# Reworking a nanobody against pyridoxine 5'-phosphate synthase

The starting design was a nanobody modelled against pyridoxine 5'-phosphate synthase from Hyphomicrobiales. Its CDR1 and framework rested against an acidic helix, while CDR2 and CDR3 reached neighbouring loops and strands.

Target sequence: MPAKLSVNLNAIAMLRNRRDLPWPSVTGLGRIALQAGASGLTVHPRPDQRHIRFSDLQPIRDLIDDEFAGAEFNMEGYPNEEFLQLVERHEPEQVTLVPDDPAQATSDHGWDFRENQALLGKVVGRLKKKGFRVSLFADGDPDAEALKIAKETGADRIELYTGPYGGW

Starting nanobody: EVQLVESGGGLVQAGGSLRLSCAASGFTVGEHRNYWYRQAPGKEREWVAAISRGGRTNYADSVKGRFTISRDNSKNTVYLQMNSLKPEDTAVYYCNVKDVRGADGNVMYWGQGTQVTVSS

In silico complex, binder last:
């Protein structure tokens, strides 16, 4: 199976927001990435909308549905009710659950699976029942017990934290 | 094995109506987003409509207000009701589903298509 690339749009959205301009268009740059051969797009809509705004989500969903049927939309976030409602409304193909408090500026570590097993089991169960593929954010060197606990949540994938790439 | 079989296409006069069906086997239609696409001769395939897991619908601008996607979970079937048909709606219509249940990524399943021809 060849490797698949998902392009994260958060940094582009941050530049849009910090420049106090309506451009660059998040969907415009998403289109360029998909035209160049990316397999999908990834966003992390935080509650303060510092990078991706909630209003960006449906246009990205529509871009993929209309122009790039085979591409994947991945949403990352802390599994509070607001995020889960965004997921259920905009229906990404994949949901990546991250452990960071929404008030923090970045996701810079993976889940403590032992401490969060009950929460993750409940959330993964909710999402899997609705047909989502679920990925859990893990530290770059998770031990066998951590992986066993993560598997027991019913999640489909583990995403490994590889450090602060891309200037969070 | 996942299969999608379209039916209900045919020849119809402009202004007329058709109802397309997409019968599915090997998965449950209500657990996925379901799509209709179409492809006219010499043109790229274009998206027509989608229905979400929760039943929310979305449409291409060119068909909005004339076409309706729906789903009957008891029959494992997705429909496209097409009203006020125009010659530019002439195309092969495909139903599609993305199966995201595996860890390997999305698998696209397409039906064989059904021809819709709208005479002027």
């Amino acid at each position: 199976m060849p490797a698949k690339l998902s392009v994260n749009l958060n940094a582009i959205a941050m530049l849009r927001n910090r420049r106090d301009l309506p451009w660059p268009s998040v969907t415009g740059l998403g289109r360029i990435a998909l035209q160049a051969g990316a397999s999908g797009l990834t966003v992390h809509p935080r509650p303060d909308q510092r990078h991706i705004r909630f209003s960006d989500l449906q246009p990205i969903r529509d871009l993929i549905d209309d122009e790039f049927a085979g591409a994947e939309f991945n949403m990352e976030g802390y599994p509070n009710e607001e995020f889960l409602q965004l997921v259920e409304r905009h229906e990404p193909e994949q949901v990546t659950l991250v452990p960071d408090d929404p008030a923090q500026a970045t996701s810079d570590h993976g889940w403590d699976f032992r401490e969060n097993q009950a929460l993750l089991g409940k959330v993964v169960g909710r999402l899997k029942k609705k047909g989502f593929r679920v990925s859990l954010f893990a530290d770059g060197d998770p031990d066998a017990e951590a992986l066993k606990i993560a598997k027991e949540t019913g999640a489909d994938r583990i995403e490994l934290y590889t450090g602060p790439y891309g200037g969070w | 094995e996942v299969q999608l079989v379209e039916s209900g296409g045919g020849l119809v006069q402009a202004g007329g109506s058709l109802r397309l069906s997409c019968a599915a086997s090997g998965f449950t239609v209500g657990e996925h987003r379901n799509y209709w696409y179409r492809q006219a001769p010499g043109k790229e395939r274009e998206w027509v409509a989608a229905i979400s897991r929760g039943g929310r619908t979305n449409y291409a601008d060119s068909v909005k207000g004339r076409f309706t996607i729906s789903r009957d979970n008891s029959k494992n079937t997705v429909y496209l009701q097409m009203n006020s048909l125009k010659p530019e709606d002439t195309a092969v219509y495909y139903c599609n589903v993305k199966d995201v249940r595996g860890a390997d990524g999305n698998v696209m399943y397409w039906g064989q298509g059904t021809q819709v021809t709208v005479s002027s």

Numbering is sequential along each chain, not an antibody scheme. Every structure and outcome here was computed, with predictions standing in for assays. Each mutant was built on, and compared with, the best design so far, called the incumbent.

## Around the acidic helix

The first mutant combined R33Y in CDR1 with G105N in CDR3. R33 had formed salt bridges with target D65 and E91, while G105 grazed target K4, R133 and R157. The mutant was predicted to bind more loosely. It had no reliable pose, so losing the salt bridges is only a plausible explanation.

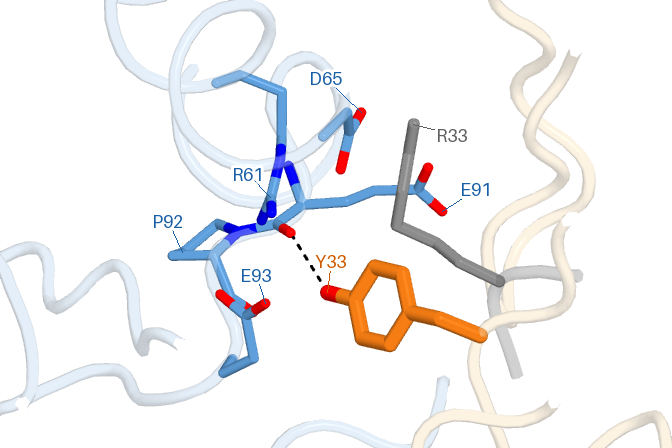
R33Y near target R61, D65 and E91, with the old side chain gray, the new one orange and target residues blue. Each close-up shows one of several predicted models, with close polar atoms joined by dashes; a bond that most other predictions lack is treated as absent in the text.

R56S changed a CDR2 arginine lying close to target R89. The complex was predicted to form more readily, and this mutant became the incumbent. Serine made no lasting contact, so the benefit probably came from removing repulsion between positive charges.

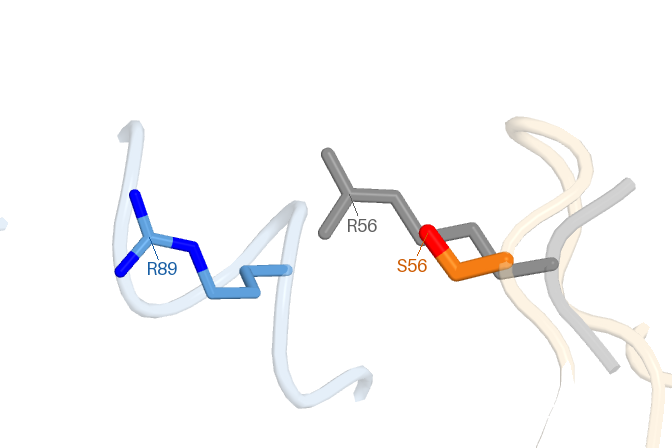
R56S beside target R89.

Next came Y35W and M108R. Y35, in CDR1, had packed against and hydrogen-bonded to target D65, and M108, in CDR3, lay on target A69. The pair made the binder far less sticky in the model. No dependable pose emerged; extra bulk beside D65 or a charge against alanine could each be responsible.

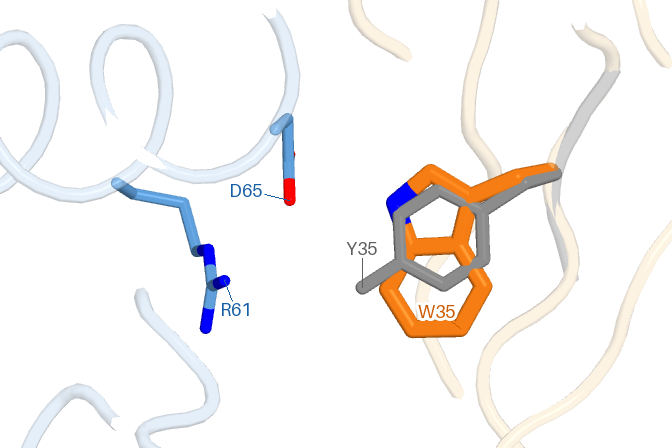
Y35W near target R61 and D65, laid onto the incumbent's pose.

## CDR3 and the neighbouring loops

E31I in CDR1 arrived with R101G and N106T in CDR3. E31 had brushed target K130 and G131, and R101 target G131 and D156. N106 had packed on target E93 and hydrogen-bonded to R133. Predicted binding tightened, and all three were carried forward. I31 and G101 stayed peripheral, but T106 nestled against target E72, hydrogen-bonding through both backbone and side chain. That makes threonine the likeliest contributor, though it was never tested alone.

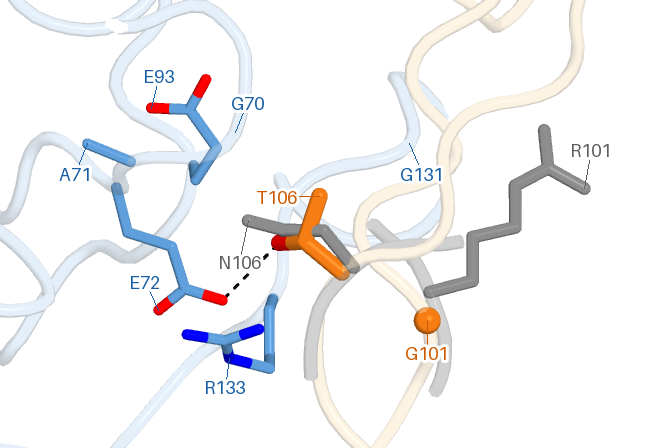
N106T and R101G near target E72, E93, G131 and R133.

Another mutant joined Y35F, D104Q and M108E. Y35 had held target D65, D104 skimmed target M1, and M108 covered target A69. The complex was expected to form far less readily. Its pose was uncertain, but phenylalanine lacks the hydroxyl that bonded to D65, and glutamate may suit this already acidic surface poorly.

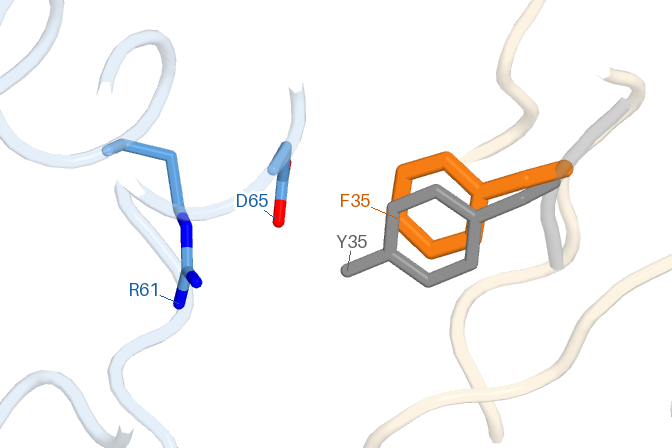
Y35F near target R61 and D65.

A50L and R53Y both altered CDR2. A50 had scarcely reached target D65. R53 had salt-bridged target E91, packed on F132 and hydrogen-bonded to the K130 and G131 backbone. Computed stickiness was about unchanged, so the incumbent stayed. L50 packed on D65, while Y53 leaned on K130 and kept a backbone bond to E91. New packing may have offset the losses, which included binder Y37's bond to the D65 backbone.

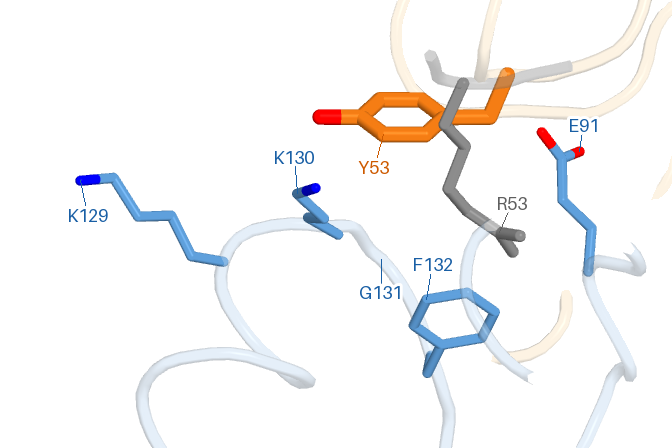
R53Y beside target E91, K130 and F132.

K98L, V100I and M108F all changed CDR3. K98 had salt-bridged target E93 and hydrogen-bonded to the A69 and A71 backbone. V100 lay against target E93 and F132, with a backbone bond to R133, and M108 against target A69. The mutant was predicted to bind far more loosely. It could not be placed with confidence, though leucine's inability to replace lysine's polar bonds is a reasonable suspect.

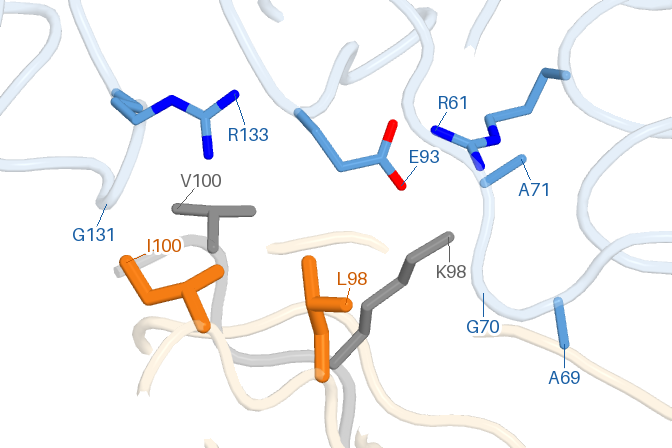
V100I and K98L near target A69, A71, E93 and R133, laid onto the incumbent's pose.

R53Y returned, now with G102I in CDR3. R53 had engaged target E91 and the K130–F132 stretch, while G102 lightly touched target R133, D156 and R157. The modelled complex formed less readily. Y53 packed along that stretch but lost E91, and I102 packed on D156 with a backbone bond to R157. Since R53Y had been tolerated alongside A50L, replacing the flexible glycine may have been the cost, although L50 could have masked a tyrosine penalty.

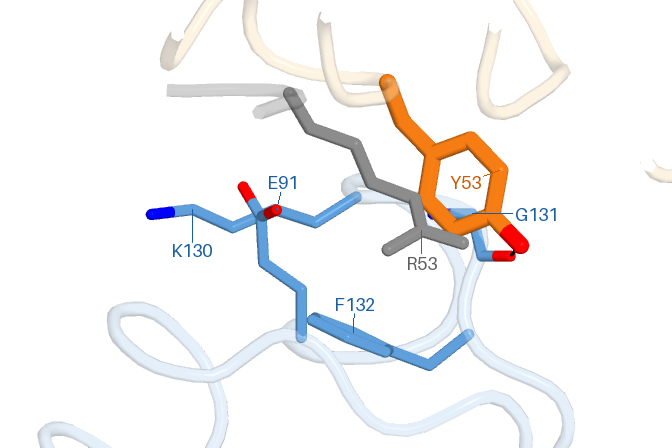
R53Y near target E91, K130, G131 and F132.

## The helix edge and the E93 patch

N58R replaced a CDR2 asparagine that hydrogen-bonded to target D62. It left the binder about as sticky in the prediction and was not kept. Arginine formed salt bridges with target D62 and D66, but binder R53 lost its bridge to target E91, and W47 and S52 lost some packing. These changes may have cancelled out.

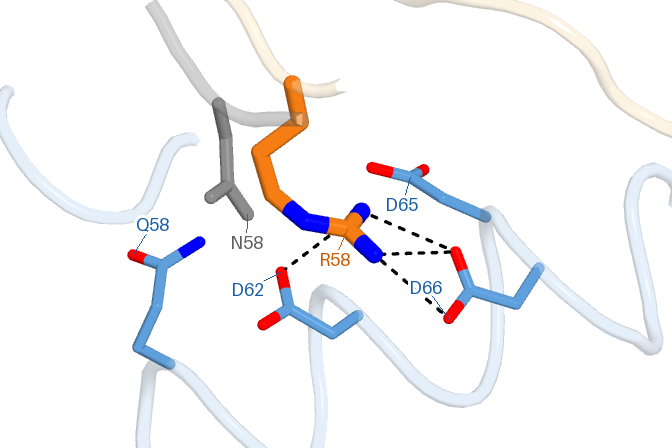
N58R beside target D62, D65 and D66.

S52G, K98S and A103I came together. S52 had packed on target E91, K98 linked target E93 with the A69 and A71 backbone, and A103 just reached target R157. Predicted binding loosened. I103 gained a backbone bond to R157, but G52 and S98 hardly met the target, and binder V100 and T106 lost backbone bonds. Shortening the lysine may have left CDR3 poorly anchored.

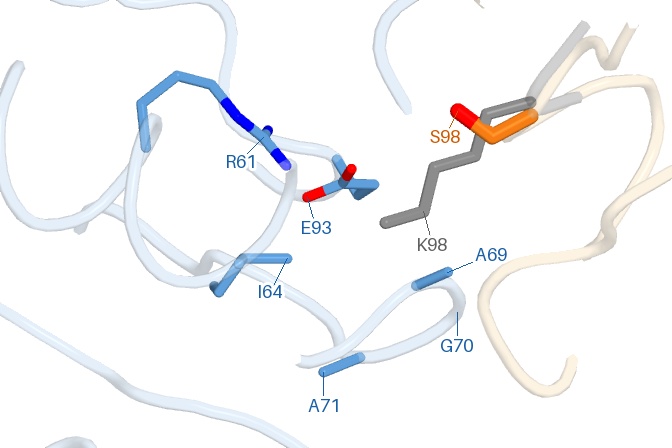
K98S near target A69, A71 and E93.

K98R was paired with G105S. K98 had made those same polar links, and G105 skimmed target E72, R133 and R157. The complex was computed to form far less readily. R98 bridged to target D65 instead of E93 and lost the A71 bond, while S105 remained marginal. Binder V100 also let go of target R133. Positive charge alone seems insufficient here, though G105S may share the blame.

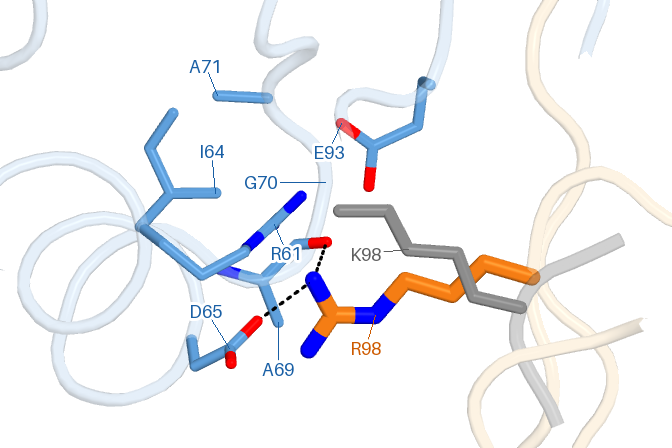
K98R among target D65, A69, A71 and E93.

N58R reappeared with V100P. N58 had bonded to target D62, and V100 touched target E93, F132 and R133. The pair made the binder stickier in the model and entered the incumbent. R58 again bridged D62 and D66, while P100 kept the E93 packing and the backbone bond to R133. Because N58R alone had been neutral, proline probably made the difference, alone or together with the arginine, perhaps by stiffening CDR3.

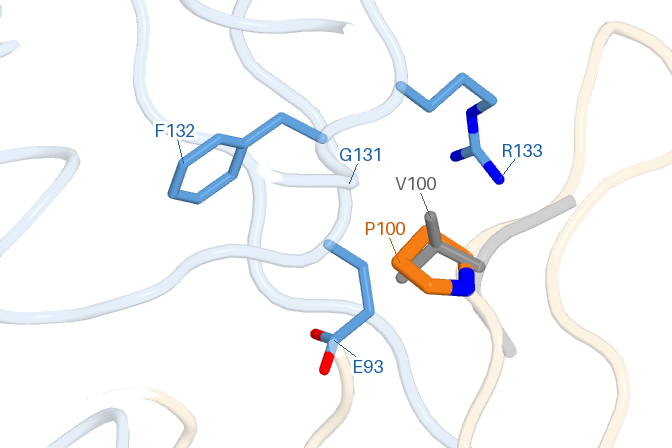
V100P near target E93, F132 and R133.

## Contacts around E91 and D65

R53I replaced an arginine that now packed on target E91 and F132, with a backbone bond to E91. The mutant was predicted to bind much like the incumbent, which stayed. Isoleucine preserved both the bond and the packing at E91, suggesting that arginine's charge was dispensable here.

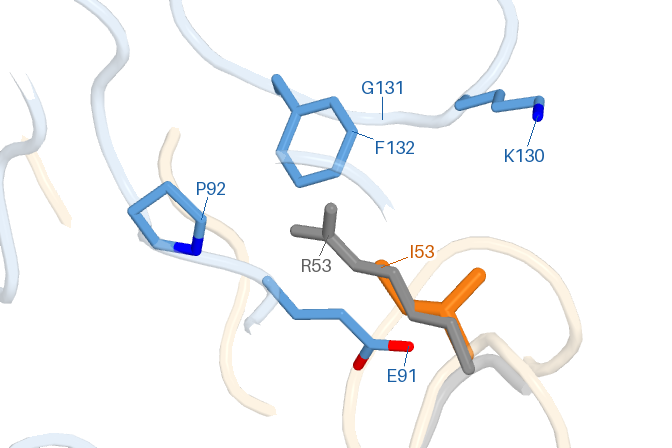
R53I beside target E91 and F132.

N34S in CDR1 accompanied G54A in CDR2. N34 had no consistent target contact, and G54's backbone bonded to target E91. The complex was expected to form more readily, and both substitutions were kept. Their own contacts were unchanged, but binder Y37 regained its bond to the target's D65 backbone, lost when R58 and P100 arrived. A subtle change in loop shape is possible, though the contacts don't settle the cause.

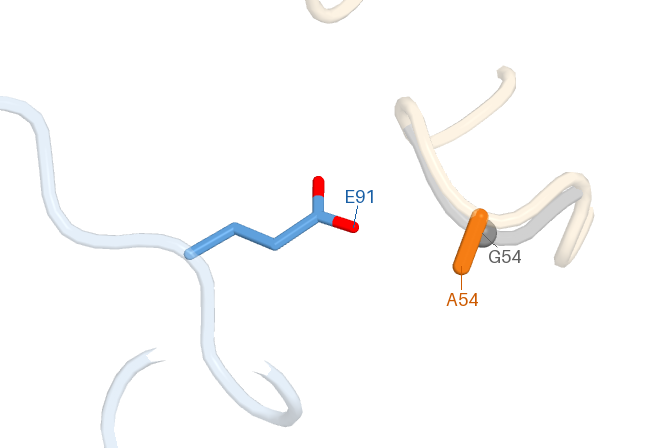
G54A beside target E91.

Y35K, P100N and D104Q were tried together. Y35 had held target D65, P100 met target E93 and R133, and D104 grazed target K4 and R157. The modelled binder became far less sticky. K35 salt-bridged D65, N100 added a bond to the target's G131 backbone, and Q104 stayed peripheral. These contacts don't explain the drop; losing tyrosine's ring or proline's rigidity might.

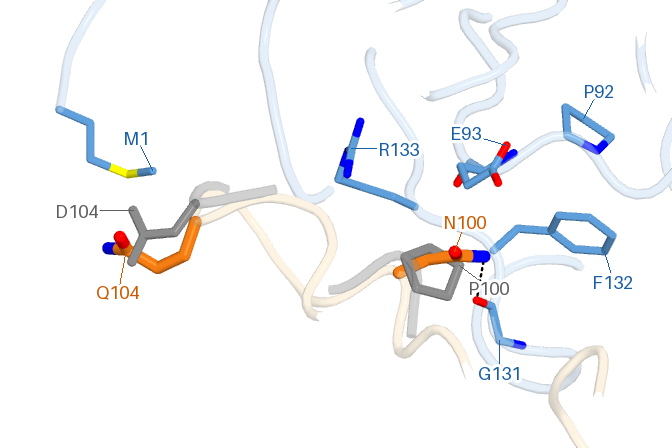
P100N and D104Q near target M1, E93, G131 and R133.

## What this target wants

The best design overall carried E31I, N34S, G54A, R56S, N58R, V100P, R101G and N106T. It had a confidently modelled interface and was predicted to bind far better than the start.

Final nanobody: EVQLVESGGGLVQAGGSLRLSCAASGFTVGIHRSYWYRQAPGKEREWVAAISRAGSTRYADSVKGRFTISRDNSKNTVYLQMNSLKPEDTAVYYCNVKDPGGADGTVMYWGQGTQVTVSS

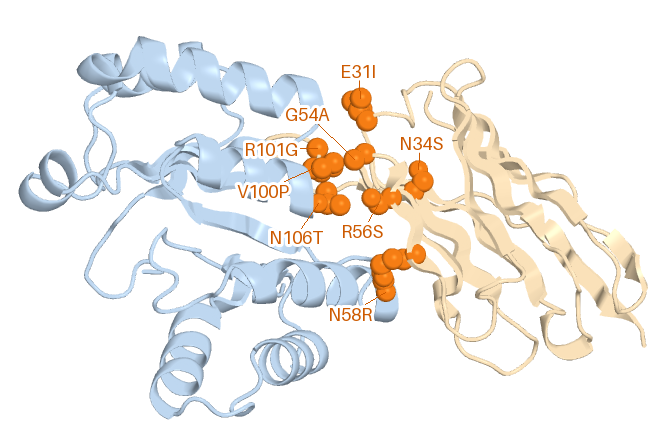
The final complex, with the target pale blue, the binder pale orange and side chains that differ from the start as orange spheres.

The predictions favor a polar core: binder R33 bridging target D65 and E91, tyrosine at 35 against D65, and lysine at 98 reaching E93 and the nearby backbone. Around it, they favor methionine at 108 over target A69, proline at 100 beside E93 and threonine at 106 against E72, with Y37 and W47 supporting the helix contact. Position 53 tolerated isoleucine, and arginine at 58 matched target D62 and D66 without helping by itself.

The predictions argue against a positive charge at binder position 56, near target R89. Every mutant altering binder R33, Y35, K98 or M108 also fared worse, though always with accompanying substitutions, so these positions are best preserved even though no single one can be blamed.